The target is polynucleotide kinase, with the sequence: MSGWIGVDLDGTLARYDRWRGPEHIGEPIKPMLERVKSWLMQGQEVRIFTARASIPEYIPHVERWLEKNGLAGLEITNVKDFRMIELWDDRCVQVMTNKGQPIRTKGLWRDNLRKLLVKL

The starting antibody Fv, numbered sequentially along each chain, is: VH: EVQLVESGGGLVQPGGSLRLSCAASGFLIFLLSMNWVRQAPGKGLEWVGEIKSRKEGGTTHYAESVKGRFTISRDDSKNSLYLQMNSLKTEDTAVYYCARLDNRWSPNLKILTGFDPWGQGTTVTVSS VL: DIVMTQTPLSLSVTPGQPASISCKSSQSLLYNGVYNLLNWVLQKPGQSPQRLIYEASKRASGVPDRFSGSGSGTDFTLKISRVEAEDVGVYYCMQSLGPATFGQGTKLEIK

Co-folded model of the target and the binder:
């Protein structure tokens, strides 16, 4: 595994309920923060993969958040390249290789979870 | 908070050896370049050397005045930076600072933003 | 090595008056054609150095707006619009394009 893991910010690494401007990033989601730190200690390359990186003026806010949470210096990007090996994102669906089919966790479970999160 | 704390300074005779330590907290030391900078009594700041981030291969570079005598290393598990000083000379007498070489990101580009933070320094005196 | 030359080496200023420090590098400090990797560092008496300015003109967090940096390529200037007693210390320019090198320092004193 000689590549990098992309980790989304809002909703994956930081709590997110709605957009509150570029200066606001939610509290760290501790299980995910500790997972990222564990990967880094093991020698795994990690990059913050966030839509906020599409606007250069937003990047300093992400950097301040990373420093506050012990991750100063970690790369911030919104560009996928050939070395990305995994993406961790609360808004993604894994598909079966060459099949065009989502990996089924439970048909009703996925639909019901989405409905539940919207109501909350 | 982000902090660097040096230790290990003291009095040593010319030709002797000494090992300095720098303990980092509030960040992961291997994500950035770490540097040693020294200041002789009454003199200016002099860069001693660096160890690059893990992603950059962890390579070391030294000022010509210390090359071959000083070795920088890093212990990622202890989040600590070290300076091994051998064959010490009286001109090595100085306060030694560790410093993090900070950066910011522009999309696809790492931009170096100088040293922050600096440690409090540890004093090395090389005298007979 | 990139040689950094500061002038003056010593500066004595009446409180409330401006101060200006020049720094010249032996080669261009432009990175990627855009970013001037020139820093200013302040060392107050009895203290560790602290970052003051980066990228020639950007103030570090907590640095008062009476400090301003300018310049490009090989010629850079630090200005203090109105010197205060707390500004005493030694000011260093430093390049971060290659392995770091410092100017000789400029000692600022109050008359």
């Amino acid at each position: 595994m000689s590549g990098w893991i992309g980790v989304d910010l809002d909703g994956t690494l930081a709590r997110y309920d709605r957009w509150r401007g570029p200066e606001h990033i939610g509290e760290p989601i501790k299980p995910m923060l500790e997972r990222v730190k564990s990967w880094l200690m093991q020698g795994q390359e990690v990059r913050i993969f966030t839509a906020r990186a599409s606007i250069p003026e937003y990047i300093p806010h992400v950097e301040r958040w990373l420093e506050k949470n012990g991750l100063a210096g970690l790369e911030i990007t919104n560009v996928k390249d050939f070395r990305m090996i995994e993406l961790w994102d609360d808004r993604c669906v894994q598909v079966m290789t060459n099949k065009g089919q989502p990996i089924r966790t439970k048909g009703l479970w996925r639909d019901n979870l989405r409905k539940l999160l919207v109501k909350l | 908070e982000v902090q660097l704390v040096e230790s290990g300074g003291g009095l040593v005779q010319p030709g002797g050896s000494l090992r300095l330590s720098c303990a980092a907290s509030g960040f992961l030391i291997f994500l950035l370049s770490m540097n040693w900078v020294r200041q002789a009594p009454g003199k200016g700041l002099e860069w001693v050397g660096e160890i690059k981030s893990r992603k950059e291969g962890g390579t070391t570079h030294y000022a010509e005045s210390v090359k071959g005598r000083f070795t920088i290393s890093r212990d990622d598990s202890k989040n600590s930076l070290y300076l091994q000083m051998n064959s010490l000379k009286t001109e090595d007498t100085a306060v030694y600072y560790c410093a993090r070489l900070d950066n910011r990101w522009s999309p696809n580009l790492k931009i170096l933003t100088g040293f922050d933070p600096w440690g409090q320094g540890t004093t090395v005196t090389v005298s007979s | 090595d990139i040689v950094m030359t500061q002038t003056p080496l010593s500066l004595s200023v009446t409180p409330g008056q401006p101060a200006s420090i020049s720094c010249k590098s032996s080669q261009s400090l432009l990175y990627n054609g855009v970013y001037n990797l020139l820093n200013w560092v302040l060392q107050k008496p009895g203290q560790s150095p602290q970052r003051l300015i980066y990228e020639a003109s950007k103030r570090a967090s907590g640095v008062p707006d009476r400090f301003s940096g300018s310049g490009s390529g090989t010629d850079f200037t630090l200005k203090i619009s109105r010197v205060e007693a707390e500004d005493v210390g030694v000011y260093y320019c430093m390049q971060s394009l290659g392995p770091a090198t410092f100017g000789q320092g400029t000692k600022l004193e109050i008359k």

All structures and binding effects here are model predictions, and experiments might show something different.

The first variant combines heavy-chain I29S, L32F and N103F, and predicted affinity increases. Heavy-chain L32 rests against target G73, and the larger F32 extends that contact to A72. Heavy-chain N103 only grazes target E63 and G73, whereas F103 settles onto G73. Glycine leaves its backbone exposed, which plausibly suits a flat aromatic ring. Position 29 has no lasting contact in either form. Elsewhere, heavy-chain L31 leaves target L71, and heavy-chain D102 no longer sits near the like-charged target E67. No single replacement can take the credit, and all three carry forward as the parent, the best design so far.

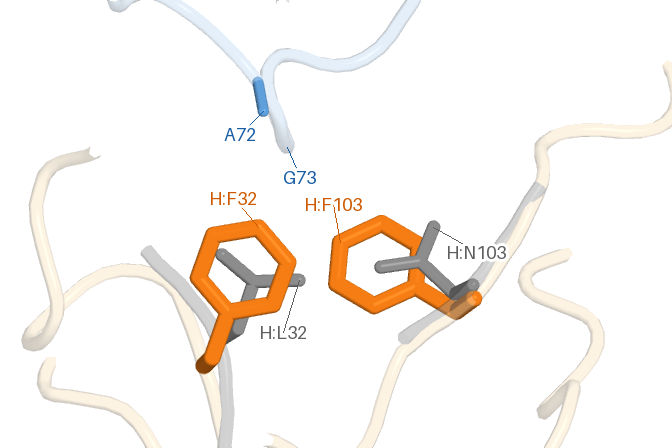
Heavy-chain L32F and N103F beside target A72 and G73, with old side chains in gray, new ones in orange and target residues in blue. The close-ups each come from a single predicted structure, whose polar contacts are dashed; the text counts only contacts that most of the models share.

Heavy-chain L31F brings a large predicted loss, so the parent stays. The leucine skims target A72 and L74, while the phenylalanine presses against L40, G73 and L74. However, heavy-chain F30 loses target M41, and heavy-chain W105 loses its packing against target L74. The added bulk seems to win contacts by displacing well-placed neighbours.

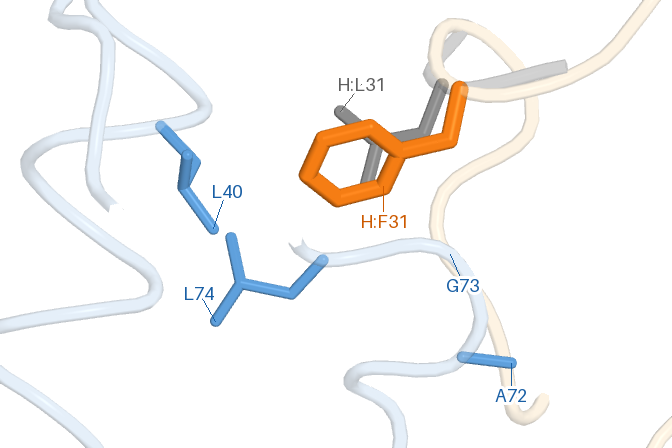
Heavy-chain L31F with target L40, A72, G73 and L74.

With heavy-chain G26Q, R104N and P107V, the design ranks far lower than the parent and is dropped. Position 26 still only brushes target E67 and G70, and N104 lies closer against target E63 than the arginine does. V107 gives up the proline's contact with target I59, and heavy-chain D102 and D116 both end up near target E67. Lost packing and repulsion between acids could each contribute, as could a looser loop without the proline.

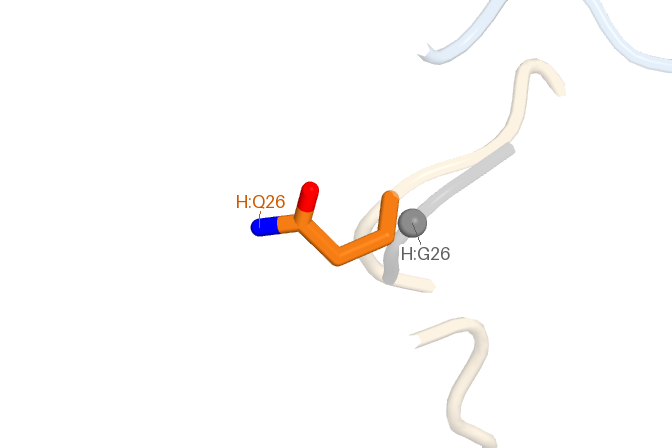
Heavy-chain G26Q, with no target residue near enough to draw.

The next variant carries heavy-chain L31I, K55W and P107S, and the modelled interaction gets weaker. I31 now leans on target G73. W55 lies against target L40, G43 and E45, but forfeits the lysine's salt bridges to E45 and E75, while also removing a positive charge near target R47. S107 only grazes target I59 and I76, where the proline fits against I59. The new nonpolar contacts apparently fail to repay what is lost, though the individual effects cannot be separated. None is kept.

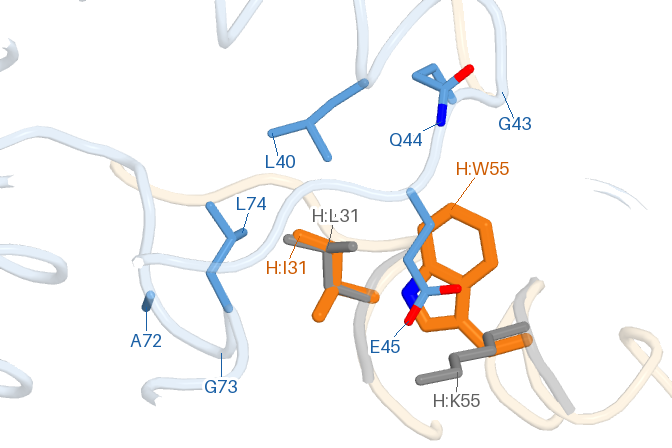
Heavy-chain K55W and L31I among target L40, G43, E45, G73 and their neighbours.

With heavy-chain R100N, predicted affinity decreases sharply. In the parent, R100 forms a salt bridge with E67 on a target helix. Asparagine is shorter and neutral, so it cannot supply that pairing. The variant cannot be placed reliably on the target, leaving its contacts unknown, but this lone replacement suggests that the salt bridge is an anchor. The arginine stays.

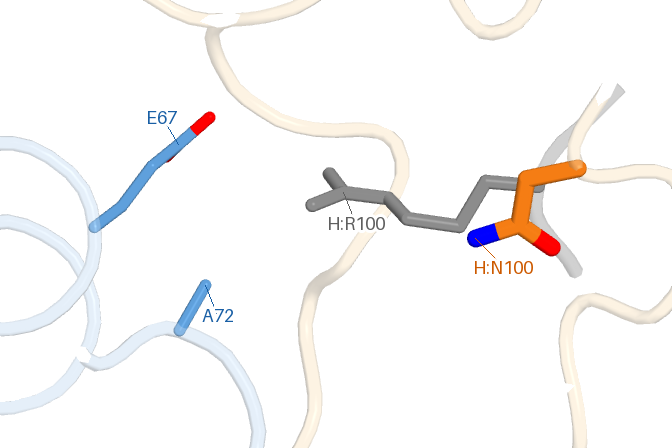
Heavy-chain R100N with target E67 and A72.

Heavy-chain F30L, K55N and N108G leave predicted affinity about the same, and the parent is retained. The smaller L30 keeps target M41 but lets go of L40. N55 loses both salt bridges and merely brushes target E45, though it also removes the positive charge beside target R47. Position 108 goes from skimming target E75, T77 and V79 to skimming E75 alone. Meanwhile, heavy-chain R54 gains a hydrogen bond to the backbone of target M41. Gains and losses may cancel here, and the lysine's salt bridges look dispensable in this combination.

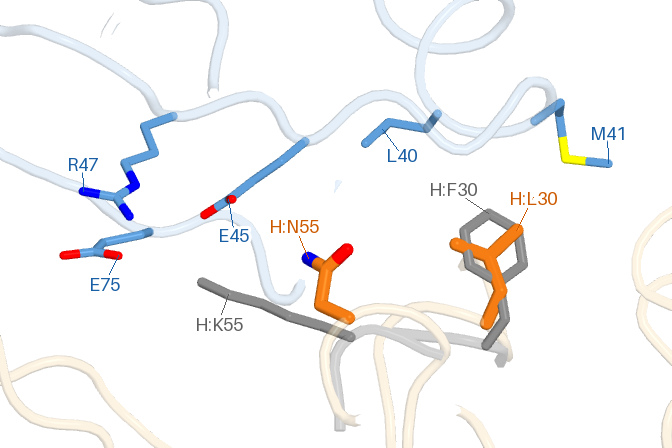
Heavy-chain K55N and F30L with target L40, M41, E45, R47 and E75.

Together, heavy-chain G26D, R54E and W105L make the modelled interaction much weaker, and the binding geometry is uncertain. In the parent, heavy-chain R54 hydrogen-bonds to the backbone of target L40. Heavy-chain W105 bonds through its own backbone to target E63, hydrogen-bonds to the backbone of G73 and L74, and lies along L74, E75 and I76. Leucine has neither the broad ring nor its hydrogen-bond donor. The other replacements bring negative charge toward a glutamate-rich surface, so any of the three may be costly. All are discarded.

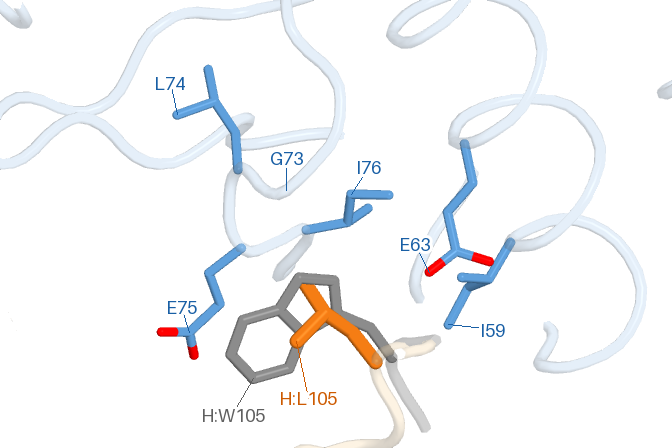
Heavy-chain W105L, laid onto the parent's pose, with target I59, E63, G73, L74, E75 and I76.

A variant with heavy-chain G26N, R54M and N108T ranks lower, leaving the parent in place. N26 stays at the fringe of target E67 and G70. Methionine's side chain cannot donate the arginine's hydrogen bond to the backbone of target L40, and neither M54 nor T108 holds a lasting contact. Heavy-chain P107 also slips off target I59, and heavy-chain D102 approaches target E67. The missing hydrogen bond is a plausible cause, but these shifts in CDR-H3 may matter as much.

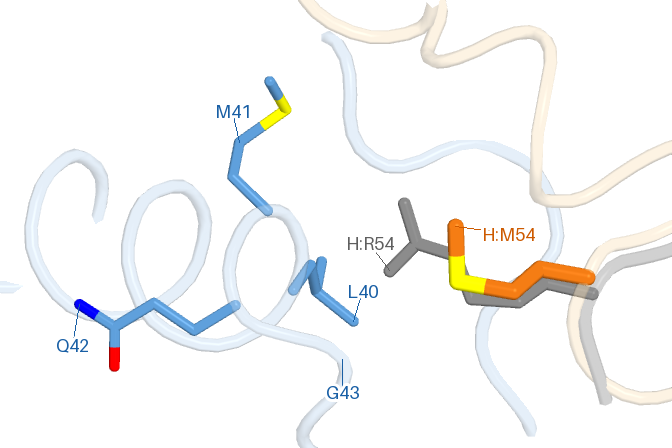
Heavy-chain R54M beside target L40, M41, Q42 and G43.

Heavy-chain F30W on its own gives a large predicted loss and is not kept. The phenylalanine spans L40 and M41 on a target helix, while the tryptophan rests only on M41. Heavy-chain R54 also loses its hydrogen bond to the backbone of target L40. Since leucine at position 30 likewise gives up L40 yet is tolerated in combination, the likelier problem is that the larger ring disturbs its surroundings.

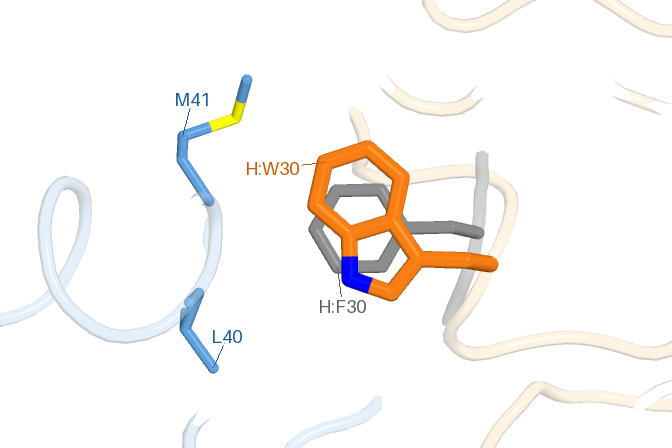
Heavy-chain F30W with target L40 and M41.

With heavy-chain L28F, the modelled interaction gets stronger. The leucine reaches only target L40, whereas the phenylalanine covers K37, L40 and M41. These residues line one face of a helix, where the hydrocarbon stem of lysine can join leucine and methionine in a nonpolar patch. A broader ring appears to cover that patch without costing other contacts. F28 becomes part of the parent.

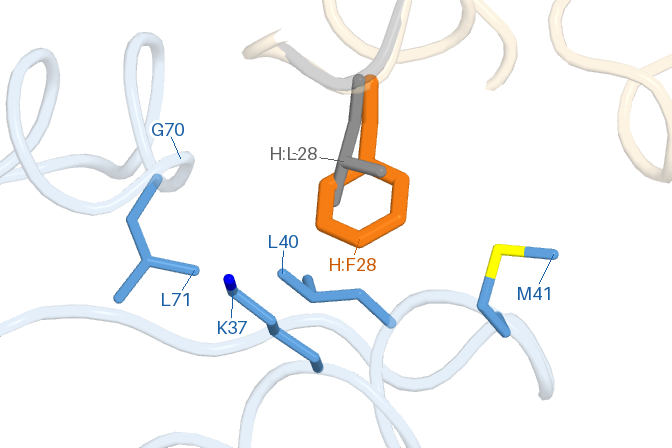
Heavy-chain L28F with target K37, L40, M41, G70 and L71.

The heavy-chain F103Y variant ranks about level with the parent. Tyrosine keeps the ring against target G73 and adds a hydrogen bond to its backbone, and heavy-chain W105 picks up a bond to the same backbone in this comparison. Polar groups must give up water to pair with each other, which may explain why the extra bonds bring no clear benefit. F103 remains.

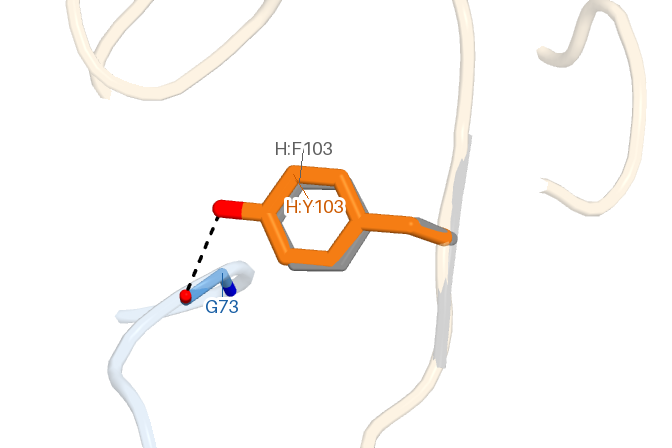
Heavy-chain F103Y beside target G73.

Light-chain S96T leaves the modelled interaction essentially unchanged. Neither serine nor threonine at this CDR-L3 position stays in touch with the target, so the added methyl group presumably has nothing to engage. The parent keeps its serine.

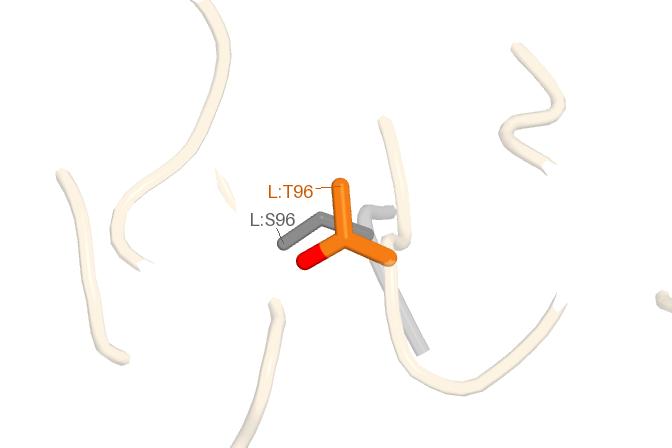
Light-chain S96T, with no target residue within drawing range.

Heavy-chain N108P yields a predicted gain and carries forward. Neither residue has a persistent contact with the target, so direct contacts do not explain the result. Proline restricts the backbone and, next to heavy-chain P107, may steady CDR-H3 in its bound shape, which the glycine and threonine tried here would be less able to do. Heavy-chain K55 also no longer sits near the like-charged target R83, which could help.

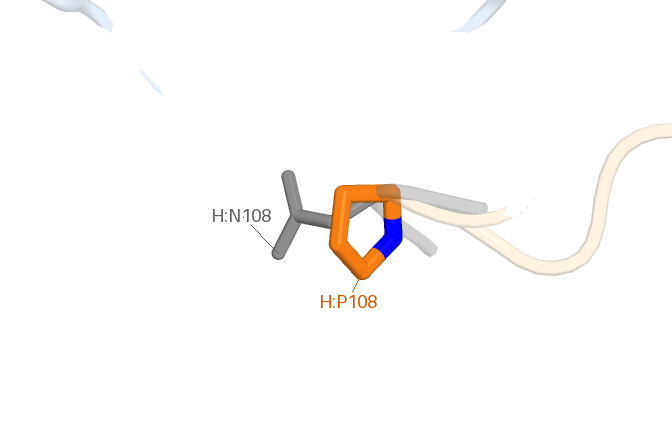
Heavy-chain N108P, with no target residue close enough to show.

After heavy-chain F28Q, predicted affinity decreases greatly, and the phenylalanine is retained. Glutamine only brushes target M41 and G70, giving up the ring's close fit on K37, L40 and M41. Heavy-chain K55 is also near target R83 again. Taken with the comparison to leucine, this suggests that position 28 needs a broad nonpolar side chain.

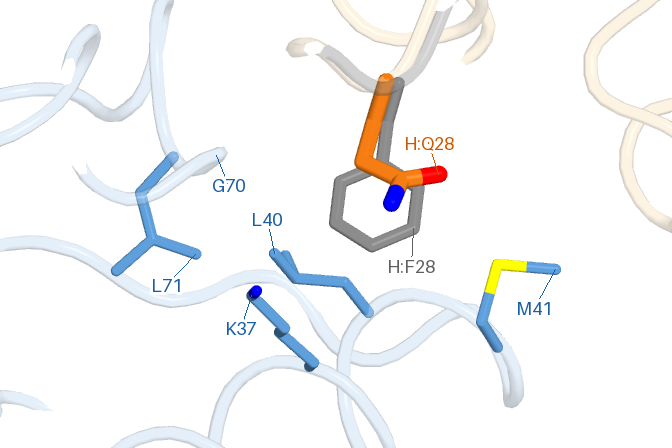
Heavy-chain F28Q with target K37, L40, M41, G70 and L71.

The best design overall carries heavy-chain L28F, I29S, L32F, N103F and N108P. It ranks far higher than the starting Fv, and its interface is predicted with confidence. Its sequence is: VH: EVQLVESGGGLVQPGGSLRLSCAASGFFSFLFSMNWVRQAPGKGLEWVGEIKSRKEGGTTHYAESVKGRFTISRDDSKNSLYLQMNSLKTEDTAVYYCARLDFRWSPPLKILTGFDPWGQGTTVTVSS VL: DIVMTQTPLSLSVTPGQPASISCKSSQSLLYNGVYNLLNWVLQKPGQSPQRLIYEASKRASGVPDRFSGSGSGTDFTLKISRVEAEDVGVYYCMQSLGPATFGQGTKLEIK

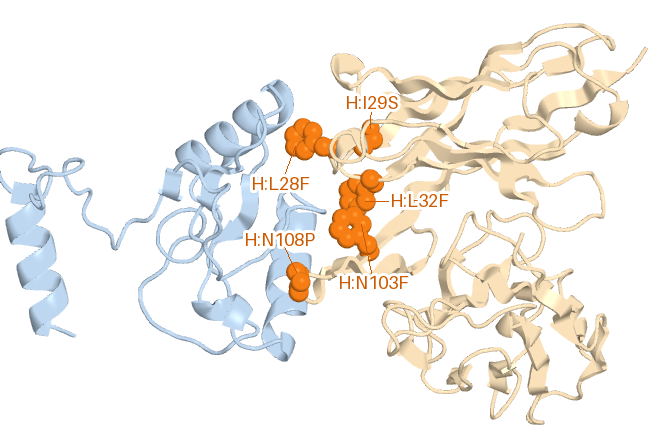
The final complex, with the target in pale blue, the binder in pale orange and the side chains that differ from the start as orange spheres.

Against this target, the predictions favor a heavy chain that lays aromatic rings on two patches. On the target helix bearing K37, L40 and M41, phenylalanine suits heavy-chain positions 28 and 30, with R54 nearby donating a hydrogen bond to the target backbone. The target loop from A72 to I76 takes heavy-chain F32, F103 or Y103, and W105, although their separate contributions are not isolated. Positive charge at heavy-chain R100, paired with target E67, appears crucial, while the salt bridges of heavy-chain K55 seem more negotiable. Proline is favored at heavy-chain 108, perhaps for loop shape, and probably at 107, where it meets target I59.

The predictions argue against oversized rings, namely tryptophan at heavy-chain 30 and phenylalanine at 31, against a polar side chain at 28, and against removing the charge at 100. Changes that bring the binder's acids near target E67 also deserve caution. Added bulk is favored where it covers more of the target while leaving the main neighbouring contacts intact.